Client: Which surface of the target, a Planctomycetota L-rhamnose mutarotase, does this nanobody cover?

Target: MVPATSRRSRSYAASSEPRVKTFAQTLDLVDDPDRIAEYERHHASVWPEVLRGLRSIGIRSMRIWRTGPRLFMVFEADDDFDPARDYQAYTDDPRCRAWDDLMRPYQRRIPTADPDDGGWWTTMDLVFDQNAAAETTTEMRTDD

Starting nanobody: EVQLVESGGGLVQAGGSLRLSCVASGITLADNVMAWYRQPPGNERDWVATILRDLTSYADSVKGRFTVSRDNAKNTLYLQMNSLEPEDTATYYCWDLQNDIWGQGTLVTVSS

Consultant: A mostly helical patch, including target Arg41, His42, Arg95 and Leu102, plus the target's loop residue Trp47. Numbering is sequential along each chain, not an antibody scheme. All structures and outcomes here are computed, so the verdicts reflect predictions rather than measured affinities.

Client: Binder Leu52, in CDR2, has no steady target contact. How does Leu52→Asn alter the interaction?

Consultant: The predicted interaction is enhanced, so Asn52 is carried forward. It only grazes target Trp47, and binder Leu97 loses contact with target Glu49. A polar side chain may suit this spot, though the contacts don't explain the gain.

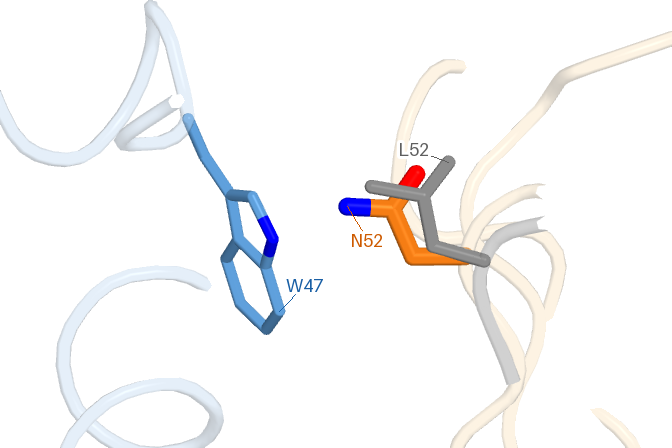
Leu52→Asn near target Trp47, with the old side chain gray, the new one orange and target residues blue. Only one of the repeated predictions is pictured each time, with dashes for its possible hydrogen bonds; only those that persist from model to model count as bonds in the text.

Client: Binder Leu55 rests against target Arg41 and His42. Is Leu55→Ile expected to bind less well than the best design so far?

Consultant: Yes, far weaker binding is predicted, with no reliable pose. Isoleucine branches nearer the backbone, which may spoil the fit.

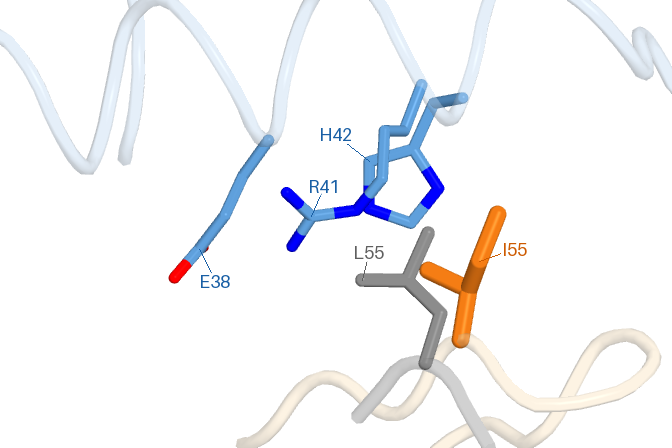
Leu55→Ile beside target Glu38, Arg41 and His42.

Client: In CDR3, Leu97 lies against target Trp47 and Arg95. Could Leu97→Phe give a tighter hold?

Consultant: No, a much looser hold is predicted. The ring keeps both partners and adds target Glu49, while polar contacts rearrange elsewhere. It may be too bulky to fit without shifting the binder.

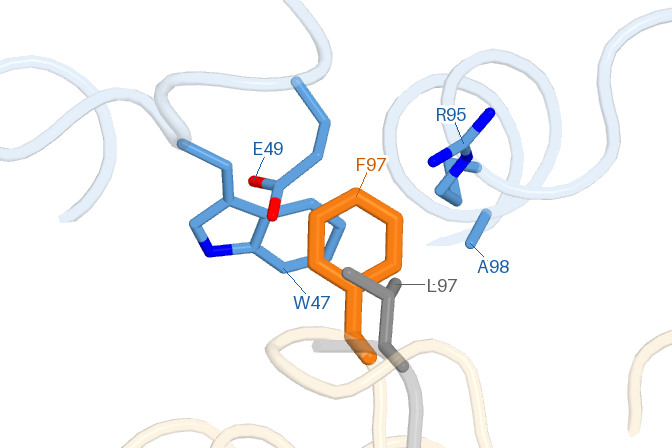
Leu97→Phe among target Trp47, Glu49, Arg95 and Ala98.

Client: Binder Val33 meets target Trp47, Tyr58 skims target Pro105, and Asp100 has no steady partner. Is Val33→Asp + Tyr58→Gly + Asp100→Glu a help, a hindrance, or neither?

Consultant: A large predicted hindrance, leaving the binder's placement uncertain. A charge against tryptophan or a more flexible backbone could be responsible, but the mutations can't be separated.

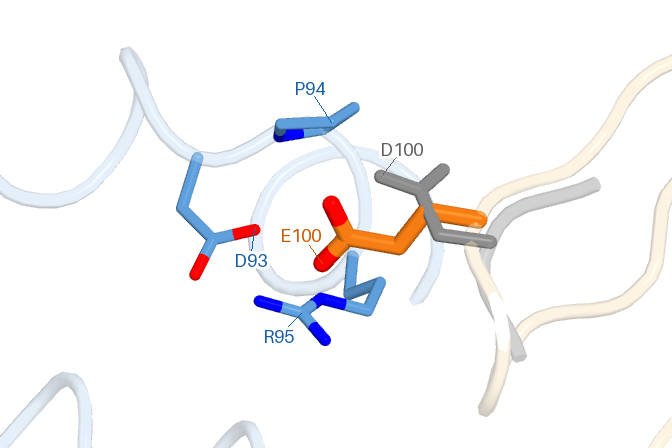
Asp100→Glu overlaid on the earlier pose, near target Asp93, Pro94 and Arg95.

Client: How does Val33→Thr, at that CDR1 contact with target Trp47, alter the interaction?

Consultant: It leaves the modelled interaction essentially unaltered, so valine stays. Threonine touches the same ring, probably because its shape is similar. Binder Asn52 gains hydrogen bonds while binder Ser57 loses its own.

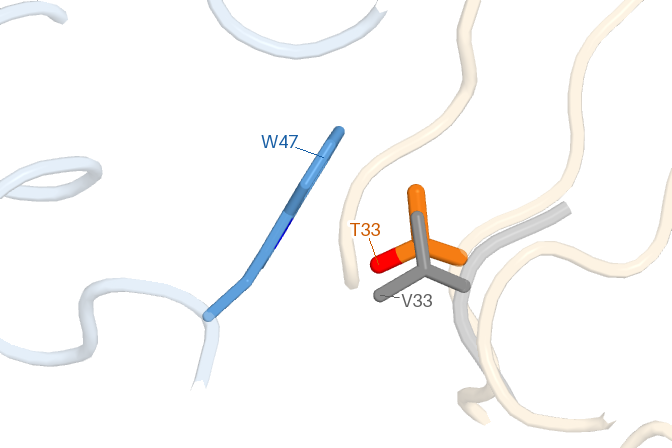
Val33→Thr beside target Trp47.

Client: Binder Asp54 forms a salt bridge with target Arg41, Ser57 hydrogen-bonds to target His42 and Tyr106, and Leu97 contacts target Trp47 and Arg95. Would you expect Asp54→Glu + Ser57→Thr + Leu97→Asn to bind less well?

Consultant: Yes, much weaker binding is expected, and no dependable pose emerges. Losing hydrophobic packing at 97 is one possible cause, though no mutation is isolated.

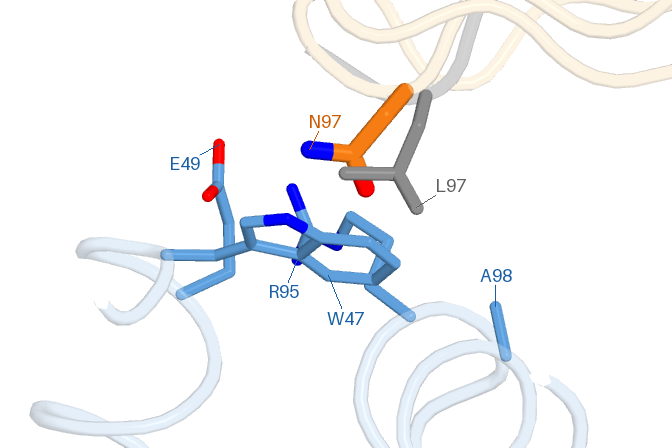
Leu97→Asn overlaid on the earlier pose, with target Trp47, Glu49, Arg95 and Ala98.

Client: Binder Asn52 and Tyr58 brush target Trp47 and Pro105 respectively, and Leu97 still meets target Trp47 and Arg95. Could Asn52→Tyr + Tyr58→Phe + Leu97→His tighten the hold?

Consultant: No, the computed hold is far looser, without a settled pose. New rings at 52 and 97 might crowd target Trp47, but individual effects are unknown.

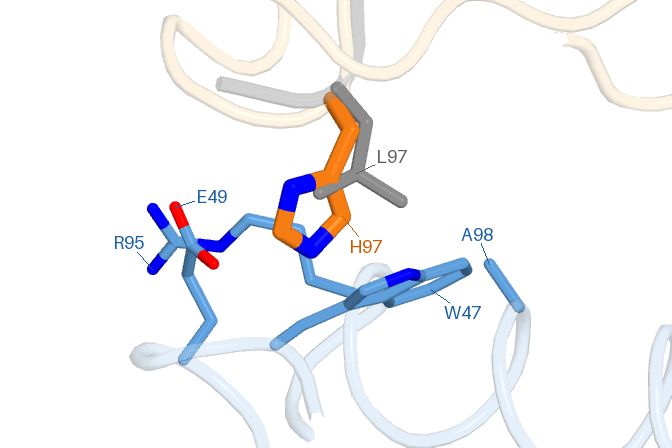
Leu97→His overlaid on the earlier pose, with target Trp47, Glu49, Arg95 and Ala98.

Client: Binder Thr56 grazes target Glu38, Trp95 covers target Pro94, Arg95 and Ala98, and Asp100 lacks a steady contact. Your verdict on Thr56→Ile + Trp95→Tyr + Asp100→Asn?

Consultant: A large hindrance to predicted binding. With no trustworthy pose, there are no contacts to explain why.

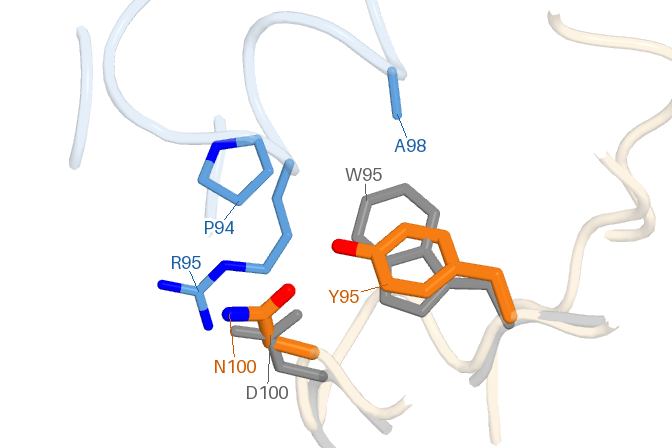
Trp95→Tyr + Asp100→Asn overlaid on the earlier pose, near target Pro94, Arg95 and Ala98.

Client: Binder Asp54 pairs with target Arg41. What does Asp54→Asn do to the interaction?

Consultant: The predicted interaction is diminished. Asparagine is similar in size but neutral, and makes no steady contact, suggesting that the negative charge matters.

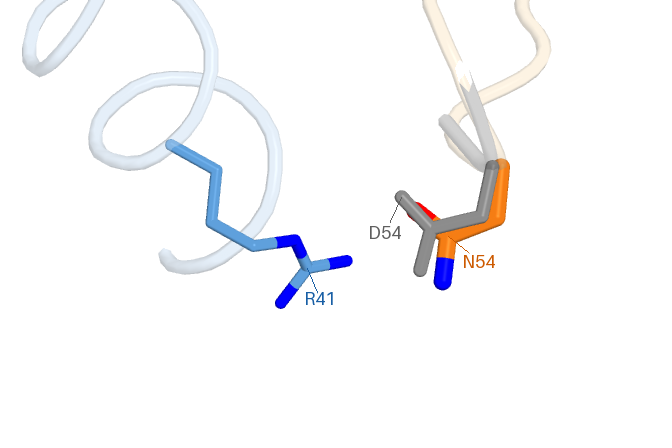
Asp54→Asn beside target Arg41.

Client: Is weaker binding predicted for Leu55→Glu, where the binder's leucine meets target Arg41 and His42?

Consultant: Yes, far weaker binding is predicted, with no clear placement. Glutamate could in principle pair with arginine, but this spot seems to need both leucine's shape and its nonpolar surface.

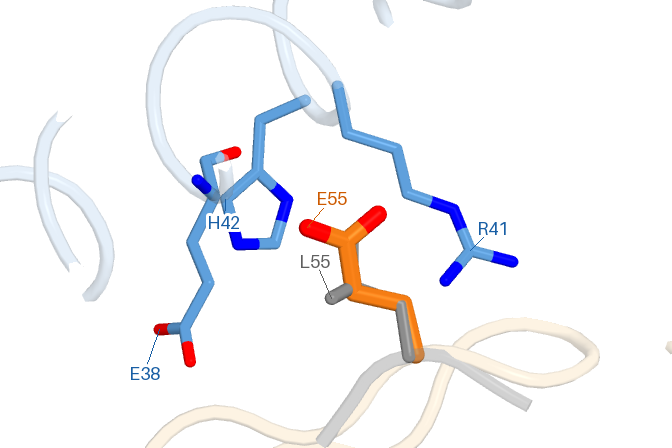
Leu55→Glu overlaid on the earlier pose, with target Glu38, Arg41 and His42.

Client: Could Leu97→Ile, at the contact with target Trp47 and Arg95, give a tighter hold?

Consultant: Yes, a tighter hold is predicted, and Ile97 joins Asn52 in the best design so far. Its partners are unchanged, so its branching may simply fit them better.

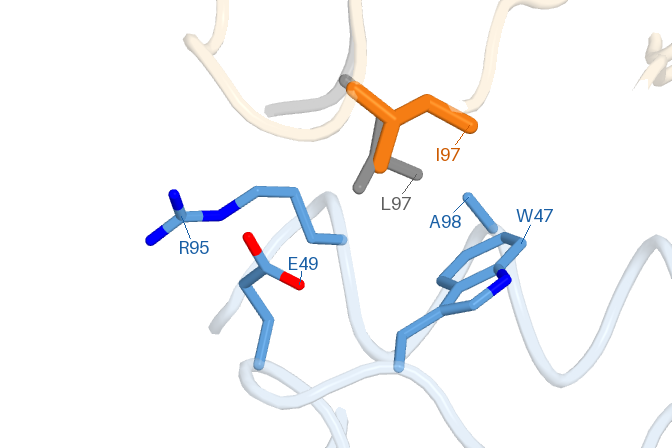
Leu97→Ile among target Trp47, Glu49, Arg95 and Ala98.

Client: Binder Thr56 now skims target Glu38 and Tyr106. Does Thr56→Ser help or hinder?

Consultant: Neither, really, in the predictions, so threonine stays. Serine still brushes target Glu38, and the missing methyl probably contributes little.

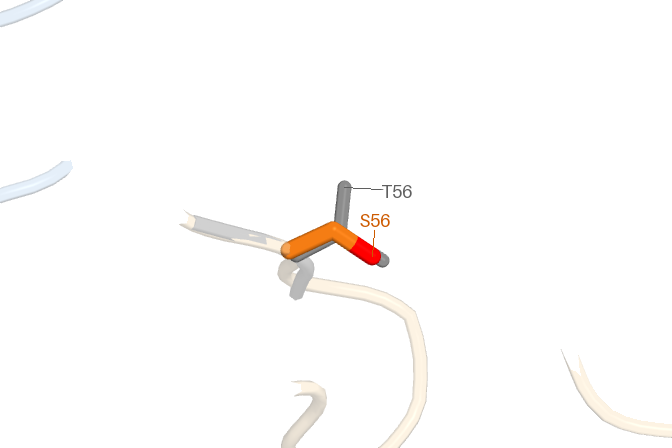
Thr56→Ser on the binder.

Client: Binder Ile97 sits against target Trp47 and Arg95. How does Ile97→Val alter the interaction?

Consultant: The computed interaction is diminished. Valine reaches both residues but, being a carbon smaller, probably fills the space less well.

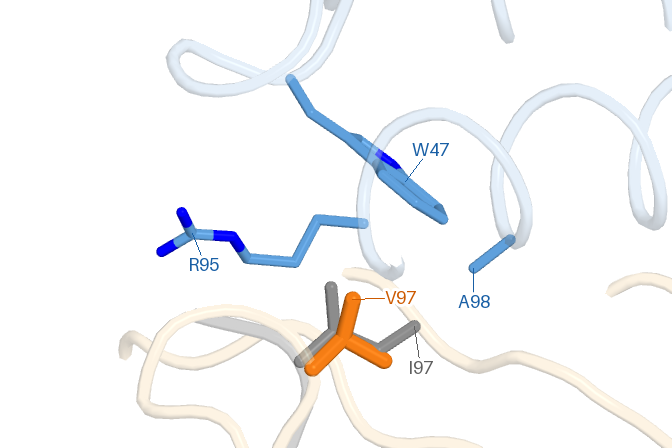
Ile97→Val near target Trp47, Arg95 and Ala98.

Client: In CDR3, Gln98 lightly touches target Glu49 and Arg95. Would you expect Gln98→Leu to bind less well?

Consultant: Yes, much weaker binding is expected. Leucine leans on target Arg95, while binder Tyr37 loses packing against target Asp101 and binder Ser57 loses its bond to target His42. Other contacts form, so the cause is unclear.

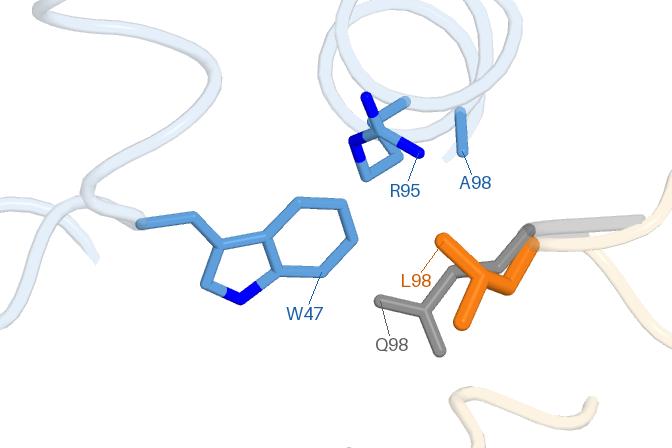
Gln98→Leu near target Trp47, Arg95 and Ala98, with the old binder overlaid on the new pose.

Client: Binder Val33 meets target Trp47, Ser57 bonds to target His42 and Tyr106, and Gln98 grazes target Glu49 and Arg95. Could Val33→Pro + Ser57→Ala + Gln98→Leu tighten the hold?

Consultant: Yes, the modelled hold is tighter, and all three are carried forward. Pro33 rests on target Trp47, Leu98 now meets target Trp47 and Glu49, and Ala57 only skims the target. Binder Asn52 gains hydrogen bonds to target His42 and Trp47, while binder Asp60 loses its salt bridge to target Arg35. Leu98 fares poorly alone, so its effect may depend on its companions; no single mutation earns the credit.

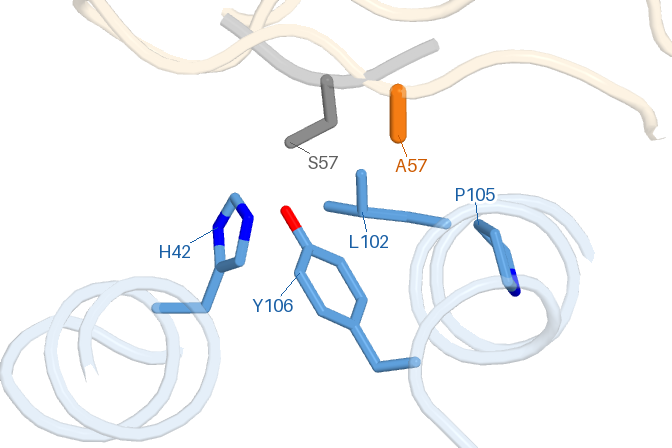
Ser57→Ala among target His42, Leu102, Pro105 and Tyr106.

Client: Binder Thr56 still brushes target Glu38 and Tyr106. Your verdict on Thr56→Ile?

Consultant: Neither help nor hindrance is predicted, and threonine stays. Isoleucine makes the same glancing contacts, and binder Ala57 settles against target Tyr106. Position 56 appears peripheral.

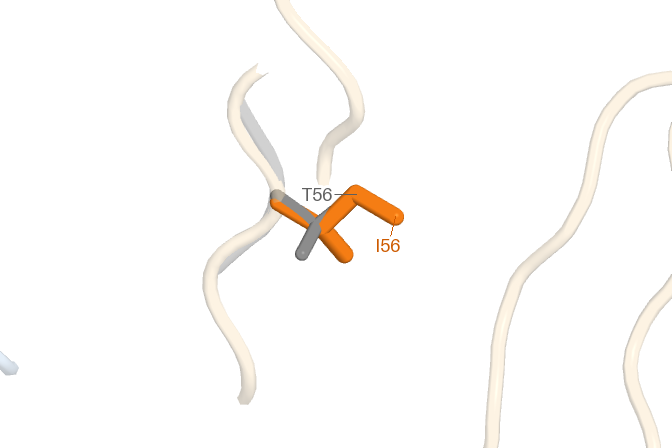
Thr56→Ile on the binder.

Client: Binder Trp95, in CDR3, covers target Pro94, Arg95 and Ala98. How does Trp95→Val alter the interaction?

Consultant: The predicted interaction is about the same, so tryptophan stays. Valine has no steady contact, but binder Tyr37 and Asp100 gain packing against target Asp101 and Pro94 respectively, which may compensate.

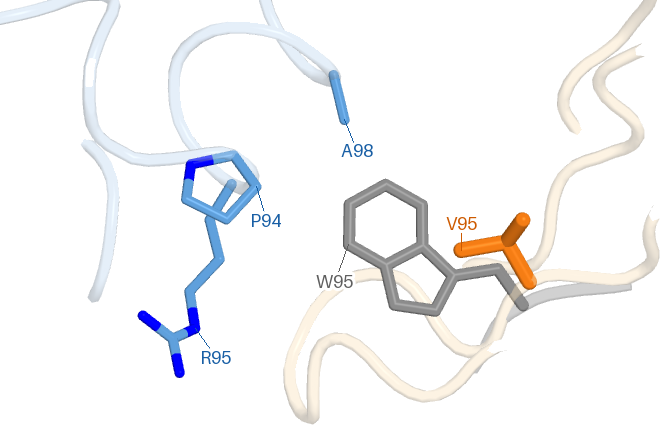
Trp95→Val near target Pro94, Arg95 and Ala98.

Client: In CDR2, Thr50 touches target Leu102. Would you expect Thr50→Tyr to bind less well?

Consultant: Yes, far weaker binding is predicted. Tyrosine keeps that contact and reaches target His42 and Trp47, but binder Asn52 loses its hydrogen bonds to both. The ring probably displaces the asparagine.

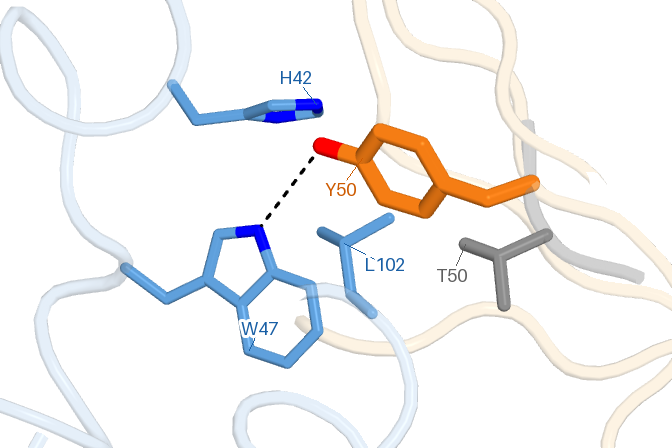
Thr50→Tyr among target His42, Trp47 and Leu102.

Client: Which design is best overall?

Consultant: The one carrying Val33→Pro + Leu52→Asn + Ser57→Ala + Leu97→Ile + Gln98→Leu. It is predicted to bind far better than the start, with a confidently modelled interface.

Its sequence: EVQLVESGGGLVQAGGSLRLSCVASGITLADNPMAWYRQPPGNERDWVATINRDLTAYADSVKGRFTVSRDNAKNTLYLQMNSLEPEDTATYYCWDILNDIWGQGTLVTVSS

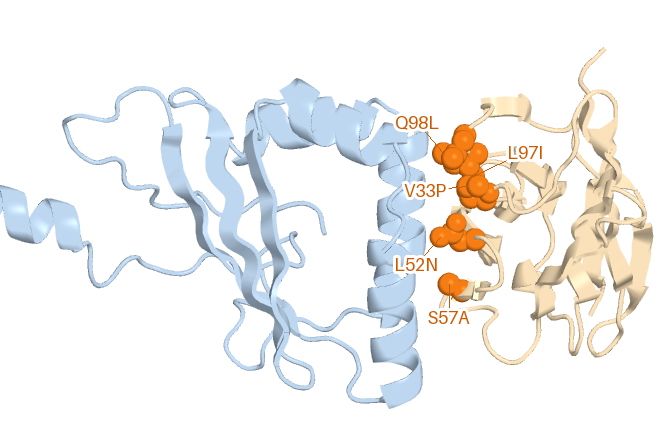
The final complex, with the target pale blue, the binder pale orange and side chains that differ from the start as orange spheres.

Client: So what does this target want from a binder?

Consultant: The predictions favor nonpolar side chains around target Trp47: isoleucine at binder 97, with Pro33 and Leu98, which are supported only as a set with Ala57. In CDR2 they favor Asn52 for hydrogen bonds to target His42 and Trp47, a negative Asp54 opposite target Arg41, Leu55 against target Arg41 and His42, and a compact Thr50 on target Leu102.

The binder's framework Tyr37 and Trp47 meet the target helix around Asp101, though neither is varied. Binder positions 56 and 95 tolerate the single mutations tried. The predictions argue against large rings at binder 50 or 97, shrinking 97 to valine, neutralizing 54, isoleucine or glutamate at 55, and introducing Leu98 on its own.